A leucine on the face of a helix, close to a strand bearing a glutamate and a lysine, marks the site considered here. The target is a bacterial stress-response A/B barrel domain-containing protein, and the binder is a nanobody. All structures and binding effects described are computed, and none has been measured.

Target sequence: MARVKHIALVQFKADTTPDQIDQVFSTLLDLSESIPGVEDFISGANNSPEGLAGGHTHAFVMTLTDAAARDAYLTHPEHQAFVQNYLPLIEKVTVVDFEL

Starting nanobody: EVQLVESGGGLVEAGGSLRLSCVASGLTFSLQSMAWFRQVPGQEREFVSHIVLLFDITYYADSVKGRFTISRDNAKNAMYLQMNELKPDDTAVYYCAASDKIVPDDPDEWDYGFWGQGTQVTVSS

In silico complex, binder last:
């Protein structure tokens, strides 16, 4: 089974504070450690100088053991609670997944 | 540019059901939210139901809650409104709307940048 890269680009709302952003990614890191099948998680603020970010302010990349693990992560109750809790902070999200 | 095309409207007796469809085409990858609004001539557009495409999180106006269900099919770029227990007060032109931004609860028409041409729903008593 091929590993899956799950990549998300996030635009936070303009009035979202740095502390709120830290809380979002701290919570997401906790999820990556508690939900089975997540092998790796990295995130960061956009620092690209090219002007091609489409308004996205941050990104994260998660590695899942396979497509089934990716699907289980997406439907996991803790992940869904996280999304609903932080949805008010987010302007848009763009997601790309691919297999290794 | 996103194009939205509604279908499924018609004439139905009170207590009946209809299912509306909205098919999106064009640059649909940018969409984050979709909604149904309705309008009676001479009145402002009224919010009916809304779906955030991130995990299909749904919201309903109080007047339709429990009777209407919004859903979508990603493979078809389609959104649906199942309308049950229809009343004469539900008579209106129903519009599909979409936004390239996440629109949380309490939306209004100004949150949406893309609109269909509408489909007539008429509920007879």
């Amino acid at each position: 089974m091929a590993r899956v890269k799950h990549i998300a680009l996030v635009q936070f709302k303009a009035d979202t504070t740095p502390d709120q952003i830290d809380q979002v990614f701290s919570t997401l890191l906790d999820l990556s450690e508690s939900i089975p099948g997540v092998e790796d998680f990295i995130s960061g603020a956009n620092n690209s100088p090219e002007g091609l970010a489409g308004g996205h302010t941050h990104a994260f990349v998660m590695t899942l053991t396979d497509a089934a693990a990716r699907d289980a992560y997406l439907t996991h109750p803790e992940h869904q609670a996280f999304v609903q809790n932080y949805l008010p902070l987010i302007e848009k999200v763009t997601v790309v997944d691919f297999e290794l | 540019e996103v194009q939205l095309v509604e279908s499924g409207g018609g004439l139905v007796e009170a207590g009946g059901s209809l299912r509306l469809s909205c098919v999106a085409s064009g640059l649909t990858f940018s969409l984050q939210s979709m909604a149904w609004f309705r309008q009676v001539p001479g009145q402002e557009r009224e919010f009916v139901s809304h779906i955030v495409l991130l995990f299909d999180i749904t919201y309903y106006a109080d007047s339709v809650k429990g009777r209407f269900t919004i859903s979508r099919d990603n493979a078809k770029n389609a959104m649906y409104l199942q309308m049950n227990e229809l009343k004469p007060d539900d008579t209106a032109v129903y519009y599909c709307a979409a936004s390239d931004k996440i629109v949380p609860d309490d939306p209004d028409e100004w949150d949406y940048g893309f609109w269909g041409q509408g489909t007539q729903v008429t509920v007879s008593s």

Numbering is sequential along each chain and follows no antibody scheme. In the starting model, V52 and I57 of the binder's CDR2 rest on that leucine, target L87, while L54 and F55 meet target V83. In CDR3, K101 forms a salt bridge with target E91, and I102 shares a backbone hydrogen bond with the same residue. Q32 of CDR1 reaches target K92 and V93. Each mutant is made from, and compared with, the best design so far, termed the incumbent.

The first mutant combines F55G and P104G. Binder F55 lies against target L74, H79 and V83, whereas P104, in CDR3, only grazes target K13. In short, binding is likely far worse. No reliable pose emerges to explain this, although two new glycines may leave the loops too flexible. The starting design remains the incumbent.

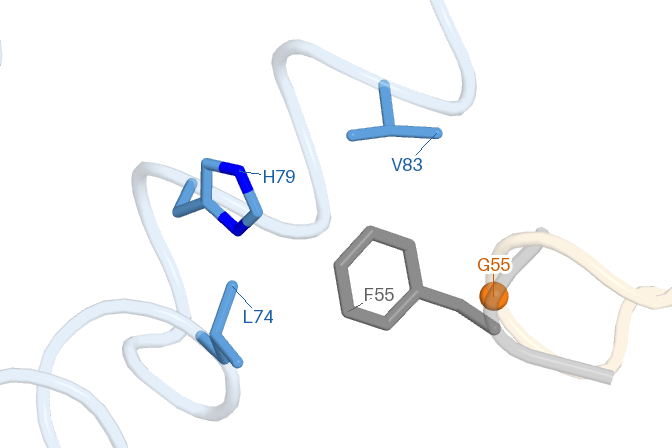
F55G overlaid on the earlier pose near target L74, H79 and V83, with the old side chain gray, the new residue orange and the target's residues blue. Each close-up shows one of several predicted models, with close polar atoms joined by dashes; the text follows the consensus of the predictions, so the two can differ.

The next mutant pairs F55G with K101R, which replaces the lysine bridging to target E91. Per the model, the pair probably boosts affinity, and both mutations are carried forward. The G55 backbone hydrogen-bonds to target Q80, while binder L54 gains contact with L87 and binder I57 with V83. R101 keeps the salt bridge and adds a hydrogen bond to target Q11, despite the nearby positive charge of K92. Removing the ring may let CDR2 settle against the helix, and suspicion for the previous loss shifts to P104G.

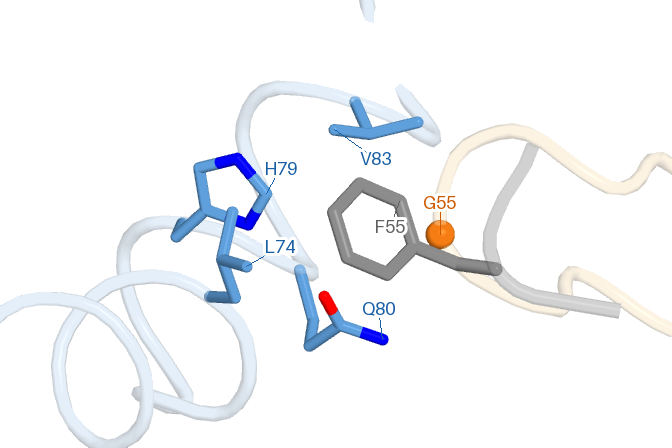
F55G with target L74, H79, Q80 and V83.

L54Y and D100N alter a leucine that contacts target V83, L87 and V93 and a CDR3 aspartate that brushes target K92. The predicted effect is a far looser hold, and the nanobody cannot be placed with confidence. Tyrosine may be too bulky for this aliphatic patch, though the lost charge at position 100 could also matter.

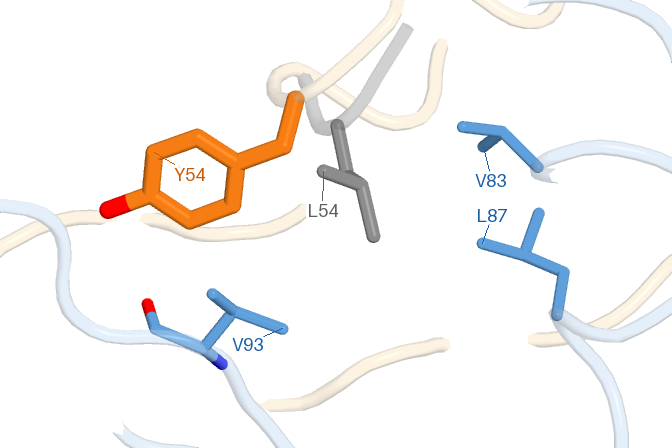
L54Y overlaid on the earlier pose, with target V83, L87 and V93.

L54R, I57Y, R101L and I102F arrive together. On the target, the leucine touches V83, L87 and V93, the CDR2 isoleucine V83, Q84 and L87, the arginine Q11 and E91, and the CDR3 isoleucine L87, I90, E91 and K92. The computed verdict is much worse binding, with no dependable pose. Placing a charge on a nonpolar patch, removing a salt bridge partner and adding two rings are all plausible causes, and they cannot be separated.

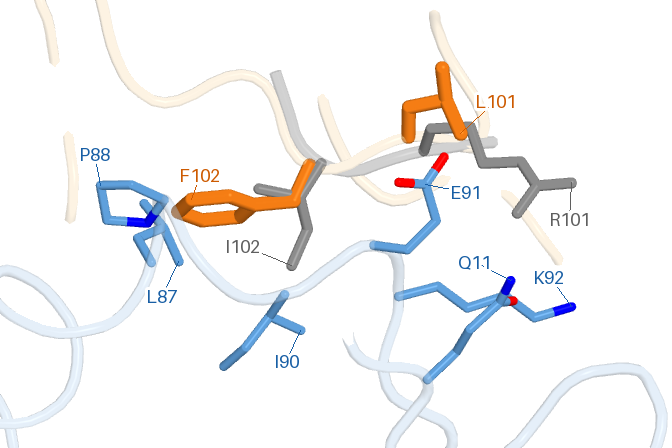
I102F and R101L on the earlier pose, with target Q11, L87, P88, I90, E91 and K92.

Another mutant carries V52A, L54F, D100M and R101E. Binder V52 and L54 both lean on target L87, D100 skirts K92, and R101 pairs with E91. According to the model, affinity probably falls sharply. The binding geometry is unresolved, but a glutamate at 101 would be expected to repel target E91, and the CDR2 mutations may spoil the fit around L87.

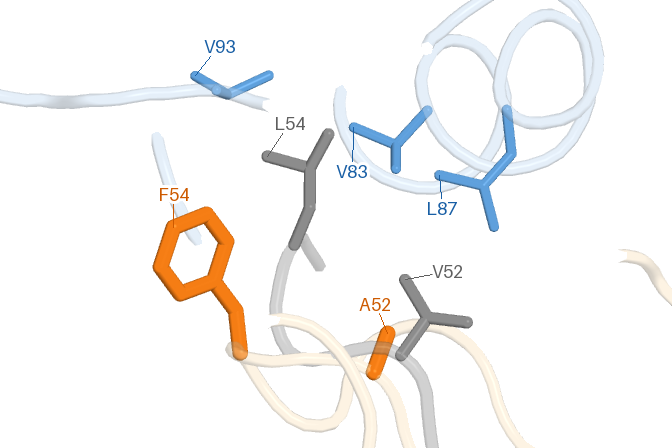
L54F and V52A on the earlier pose, with target V83, L87 and V93.

V52L, D100E and I102M each lengthen a side chain while preserving its chemical class. Binder V52 and I102 share target L87, and D100 sits at the fringe of target K92. The hold is predicted to become far looser, and no trustworthy pose is found. Hydrophobicity alone may be insufficient near L87, where two compact, beta-branched residues have been replaced at once.

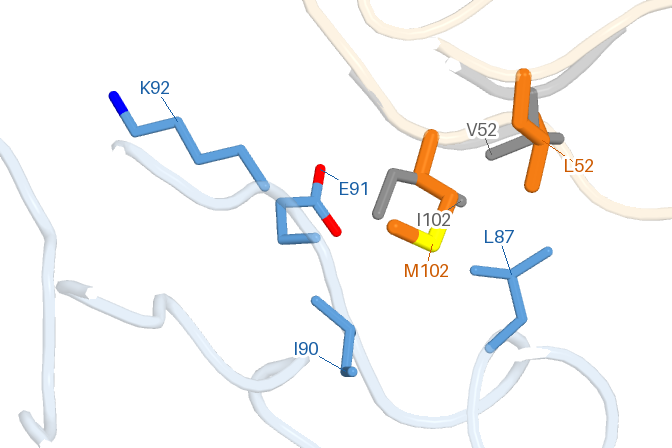
I102M and V52L on the earlier pose, with target L87, I90, E91 and K92.

R101K restores lysine where arginine engages target Q11 and E91, and D105E alters a CDR3 residue with no lasting target contact. In brief, the prediction is essentially no change, so the incumbent stays. Lysine gives up the Q11 hydrogen bond but retains the salt bridge. This suggests that the positive charge matters more than the extra bond, and that the earlier gain owes more to F55G.

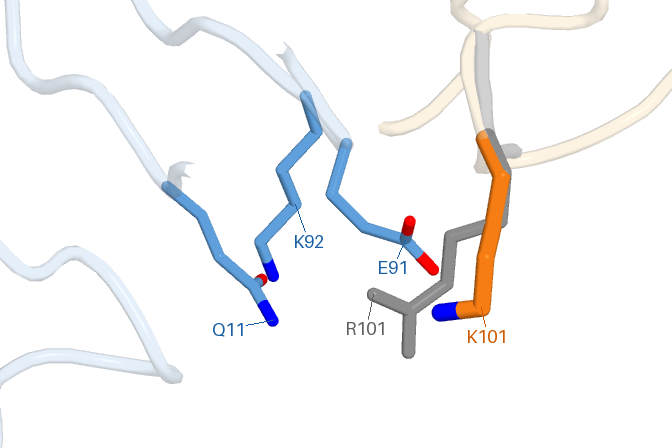
R101K with target Q11, E91 and K92.

F29D in CDR1 is then combined with I102V, W110E and D111N in CDR3. Of the original residues, only I102 steadily touches the target, at L87, I90, E91 and K92. The model indicates that affinity probably rises, and this mutant becomes the incumbent. V102 releases K92 but keeps the other contacts, including the backbone bond to E91, while the remaining three positions stay off the interface. Valine may fit more comfortably, or the other mutations may act through loop shape or overall charge.

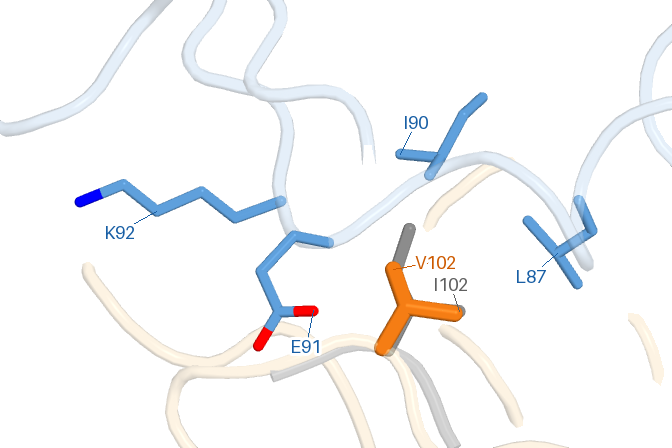
I102V with target L87, I90, E91 and K92.

Q32E and V102Y change two residues facing the target's strand. The glutamine lies against K92 and hydrogen-bonds to the V93 backbone, and the valine contacts L87, I90 and E91. The expected result is a much looser hold, without a credible pose. Tyrosine may overfill the space at 102, and glutamate, although complementary in charge to K92, lacks the hydrogen bond donor of glutamine's amide.

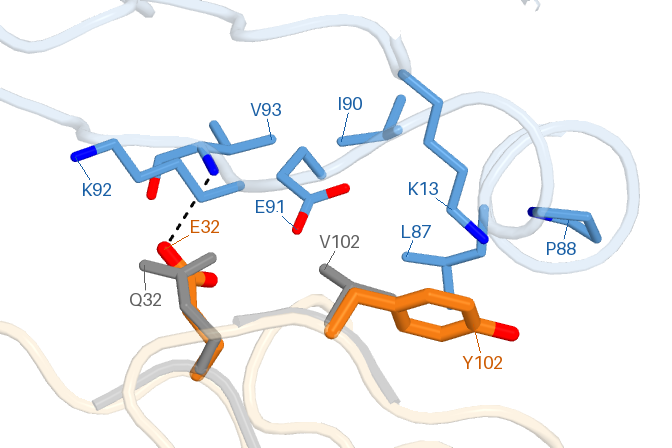
V102Y and Q32E with target K13, L87, P88, I90, E91, K92 and V93.

I57L, Y59G and V102T all lie around target L87, which binder I57 and V102 contact directly and Y59, in CDR2, only skims. Put briefly, the modelled binding is worse. L57 keeps target V83 and Q84 but loses L87, and binder L54 loses it too. T102 retains L87 and the E91 backbone bond, but trades its packing on I90 and E91 for a hydrogen bond to the I90 backbone. The new polar bond apparently does not repay the lost nonpolar contact.

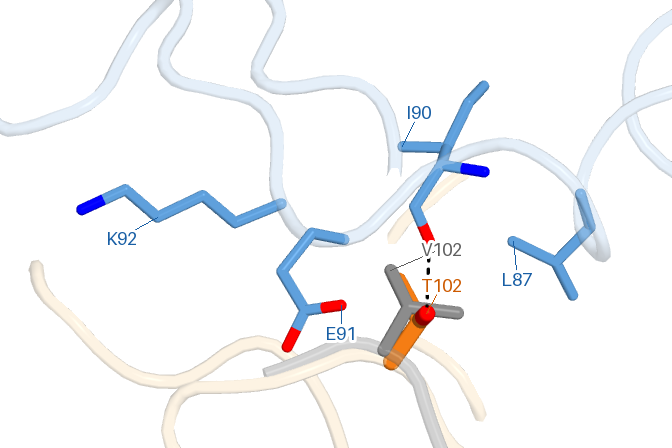
V102T with target L87, I90, E91 and K92.

Y59P and V102I replace the same tyrosine at the edge of target L87 and the valine lying on L87, I90 and E91. By the model's account, they probably lower affinity. I102 regains target K92, and P59 makes no persistent contact. Because isoleucine is accommodated in earlier incumbents, proline may be distorting the binder's backbone, although a real preference for valine at 102 also fits.

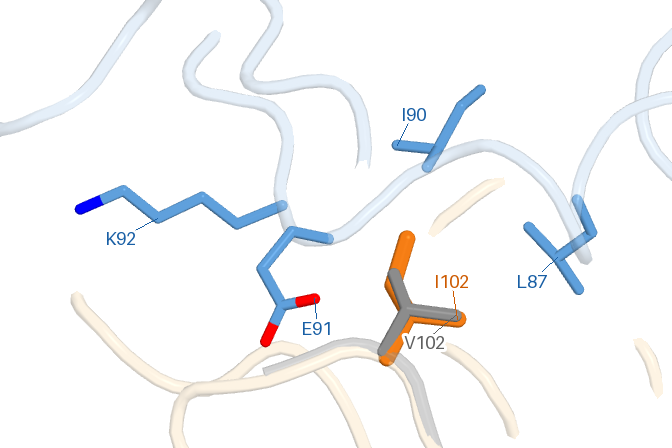
V102I with target L87, I90, E91 and K92.

L53F in CDR2, with D108G and Y112F in CDR3, changes only residues that have no stable contact with the target. The predicted effect is a tighter hold, and all three mutations pass into the incumbent. The new residues make no stable contact either, so the interface does not explain the gain. An indirect effect on loop conformation is possible.

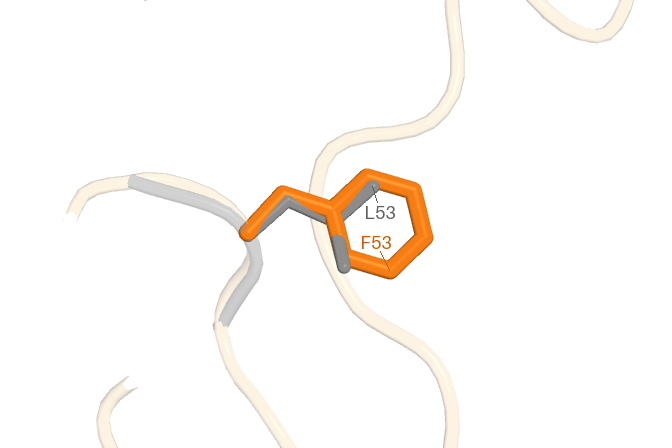
L53F, with no target residue close enough to be drawn.

R101K is next paired with P104K. In this incumbent the arginine bridges to target E91, and the proline has no steady partner. The short version is that binding is likely worse. K101 still touches E91 but forms no salt bridge, and K104 meets target P88. Since lysine at 101 is tolerated earlier, the loss of proline is the likelier cause, perhaps because its ring holds CDR3 in a shape that aligns the charges.

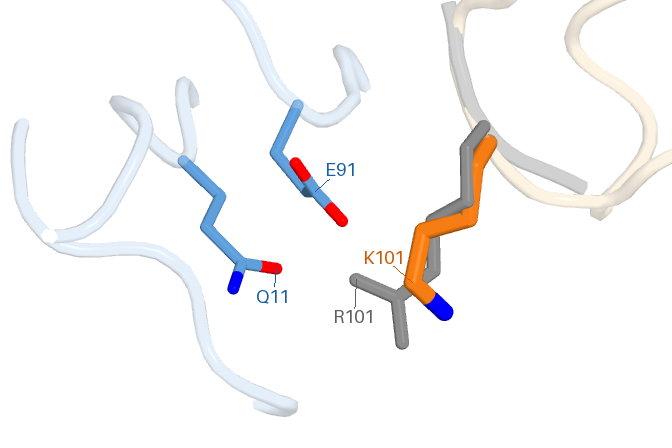
R101K with target Q11 and E91.

G55S, I57N and V102N introduce three polar side chains. On the target, the glycine bonds to Q80, the isoleucine covers V83, Q84 and L87, and the valine meets L87, I90 and E91. Per the model, affinity probably drops steeply, and no pose is well defined. Asparagine is costly to bury against nonpolar groups, and serine may disfavor a backbone conformation available to glycine.

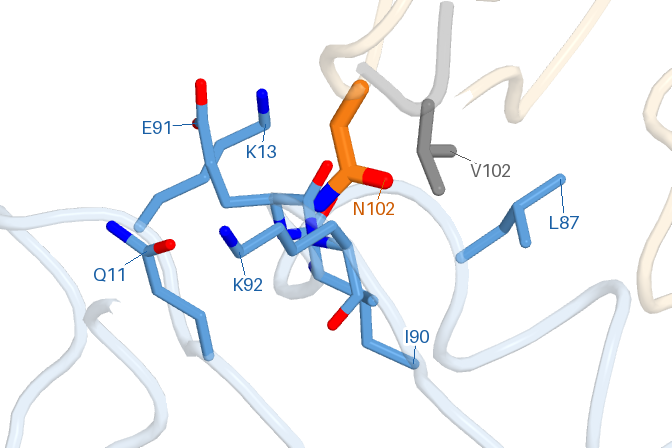
V102N on the earlier pose, with target Q11, K13, L87, I90, E91 and K92.

Q32Y and Y59W enlarge the glutamine beside target K92 and V93 and the tyrosine bordering target L87. The computed hold is far looser. Y32 nevertheless preserves the K92 contact and the bond to the V93 backbone, and adds packing on V93, while W59 has no consistent contact. These contacts do not account for so large a loss, and either ring could be responsible.

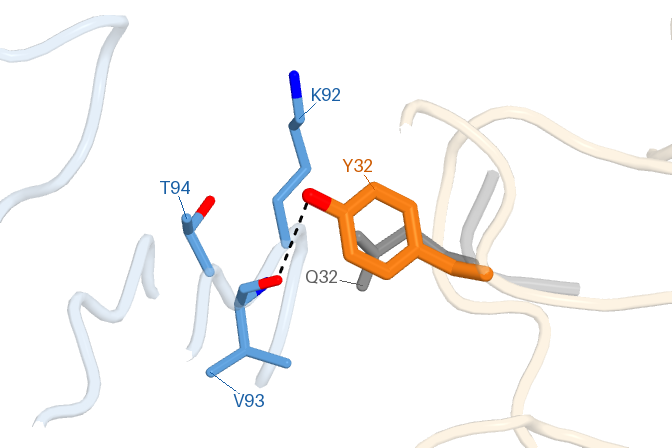
Q32Y with target K92, V93 and T94.

G55R and V102Q put long polar side chains in place of the glycine at target Q80 and the valine at target L87, I90 and E91. In sum, much worse binding is predicted, and the model settles on no convincing pose. Both positions seem to favor small residues, though their contributions are not separated.

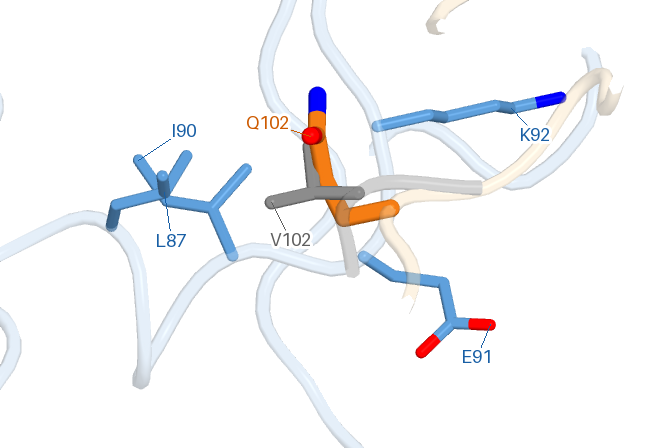
V102Q on the earlier pose, with target L87, I90, E91 and K92.

The best design overall is therefore the incumbent formed by adding L53F, D108G and Y112F to the earlier F55G, K101R, F29D, I102V, W110E and D111N. It is predicted to bind far better than the starting nanobody, with moderate confidence in the modelled interface.

Final nanobody: EVQLVESGGGLVEAGGSLRLSCVASGLTDSLQSMAWFRQVPGQEREFVSHIVFLGDITYYADSVKGRFTISRDNAKNAMYLQMNELKPDDTAVYYCAASDRVVPDDPGEENFGFWGQGTQVTVSS

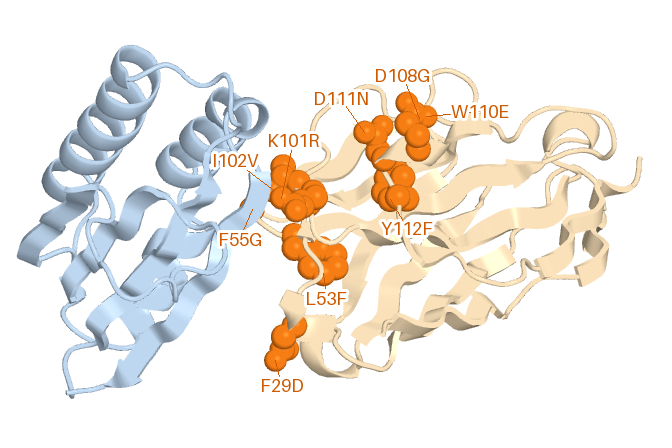
The final complex, with the target pale blue, the binder pale orange and side chains that differ from the start as orange spheres.

Taken together, the predictions favor a binder that surrounds target L87 and its nonpolar neighbors with modest aliphatic side chains: valine at 52, leucine at 54, isoleucine at 57 and valine at 102, where isoleucine is also accommodated. Glycine at 55 appears to let CDR2 approach the helix and bond to target Q80. Along the strand, the favored features are a glutamine at 32 that bonds to the backbone of target V93, a backbone bond from position 102 to target E91, and a positive side chain at 101 placed to form a salt bridge with that glutamate. Proline at 104 and tyrosine at 59 seem worth keeping despite their marginal contacts, and residues outside the interface can still improve predicted binding.

The predictions disfavor mutants with aromatic or charged residues at 54, bulky or polar residues at 57 or 102, or no positive charge at 101. Because every mutant carries several mutations, these preferences are inferences from recurring patterns, and the most consistent is for a compact, nonpolar fit around target L87.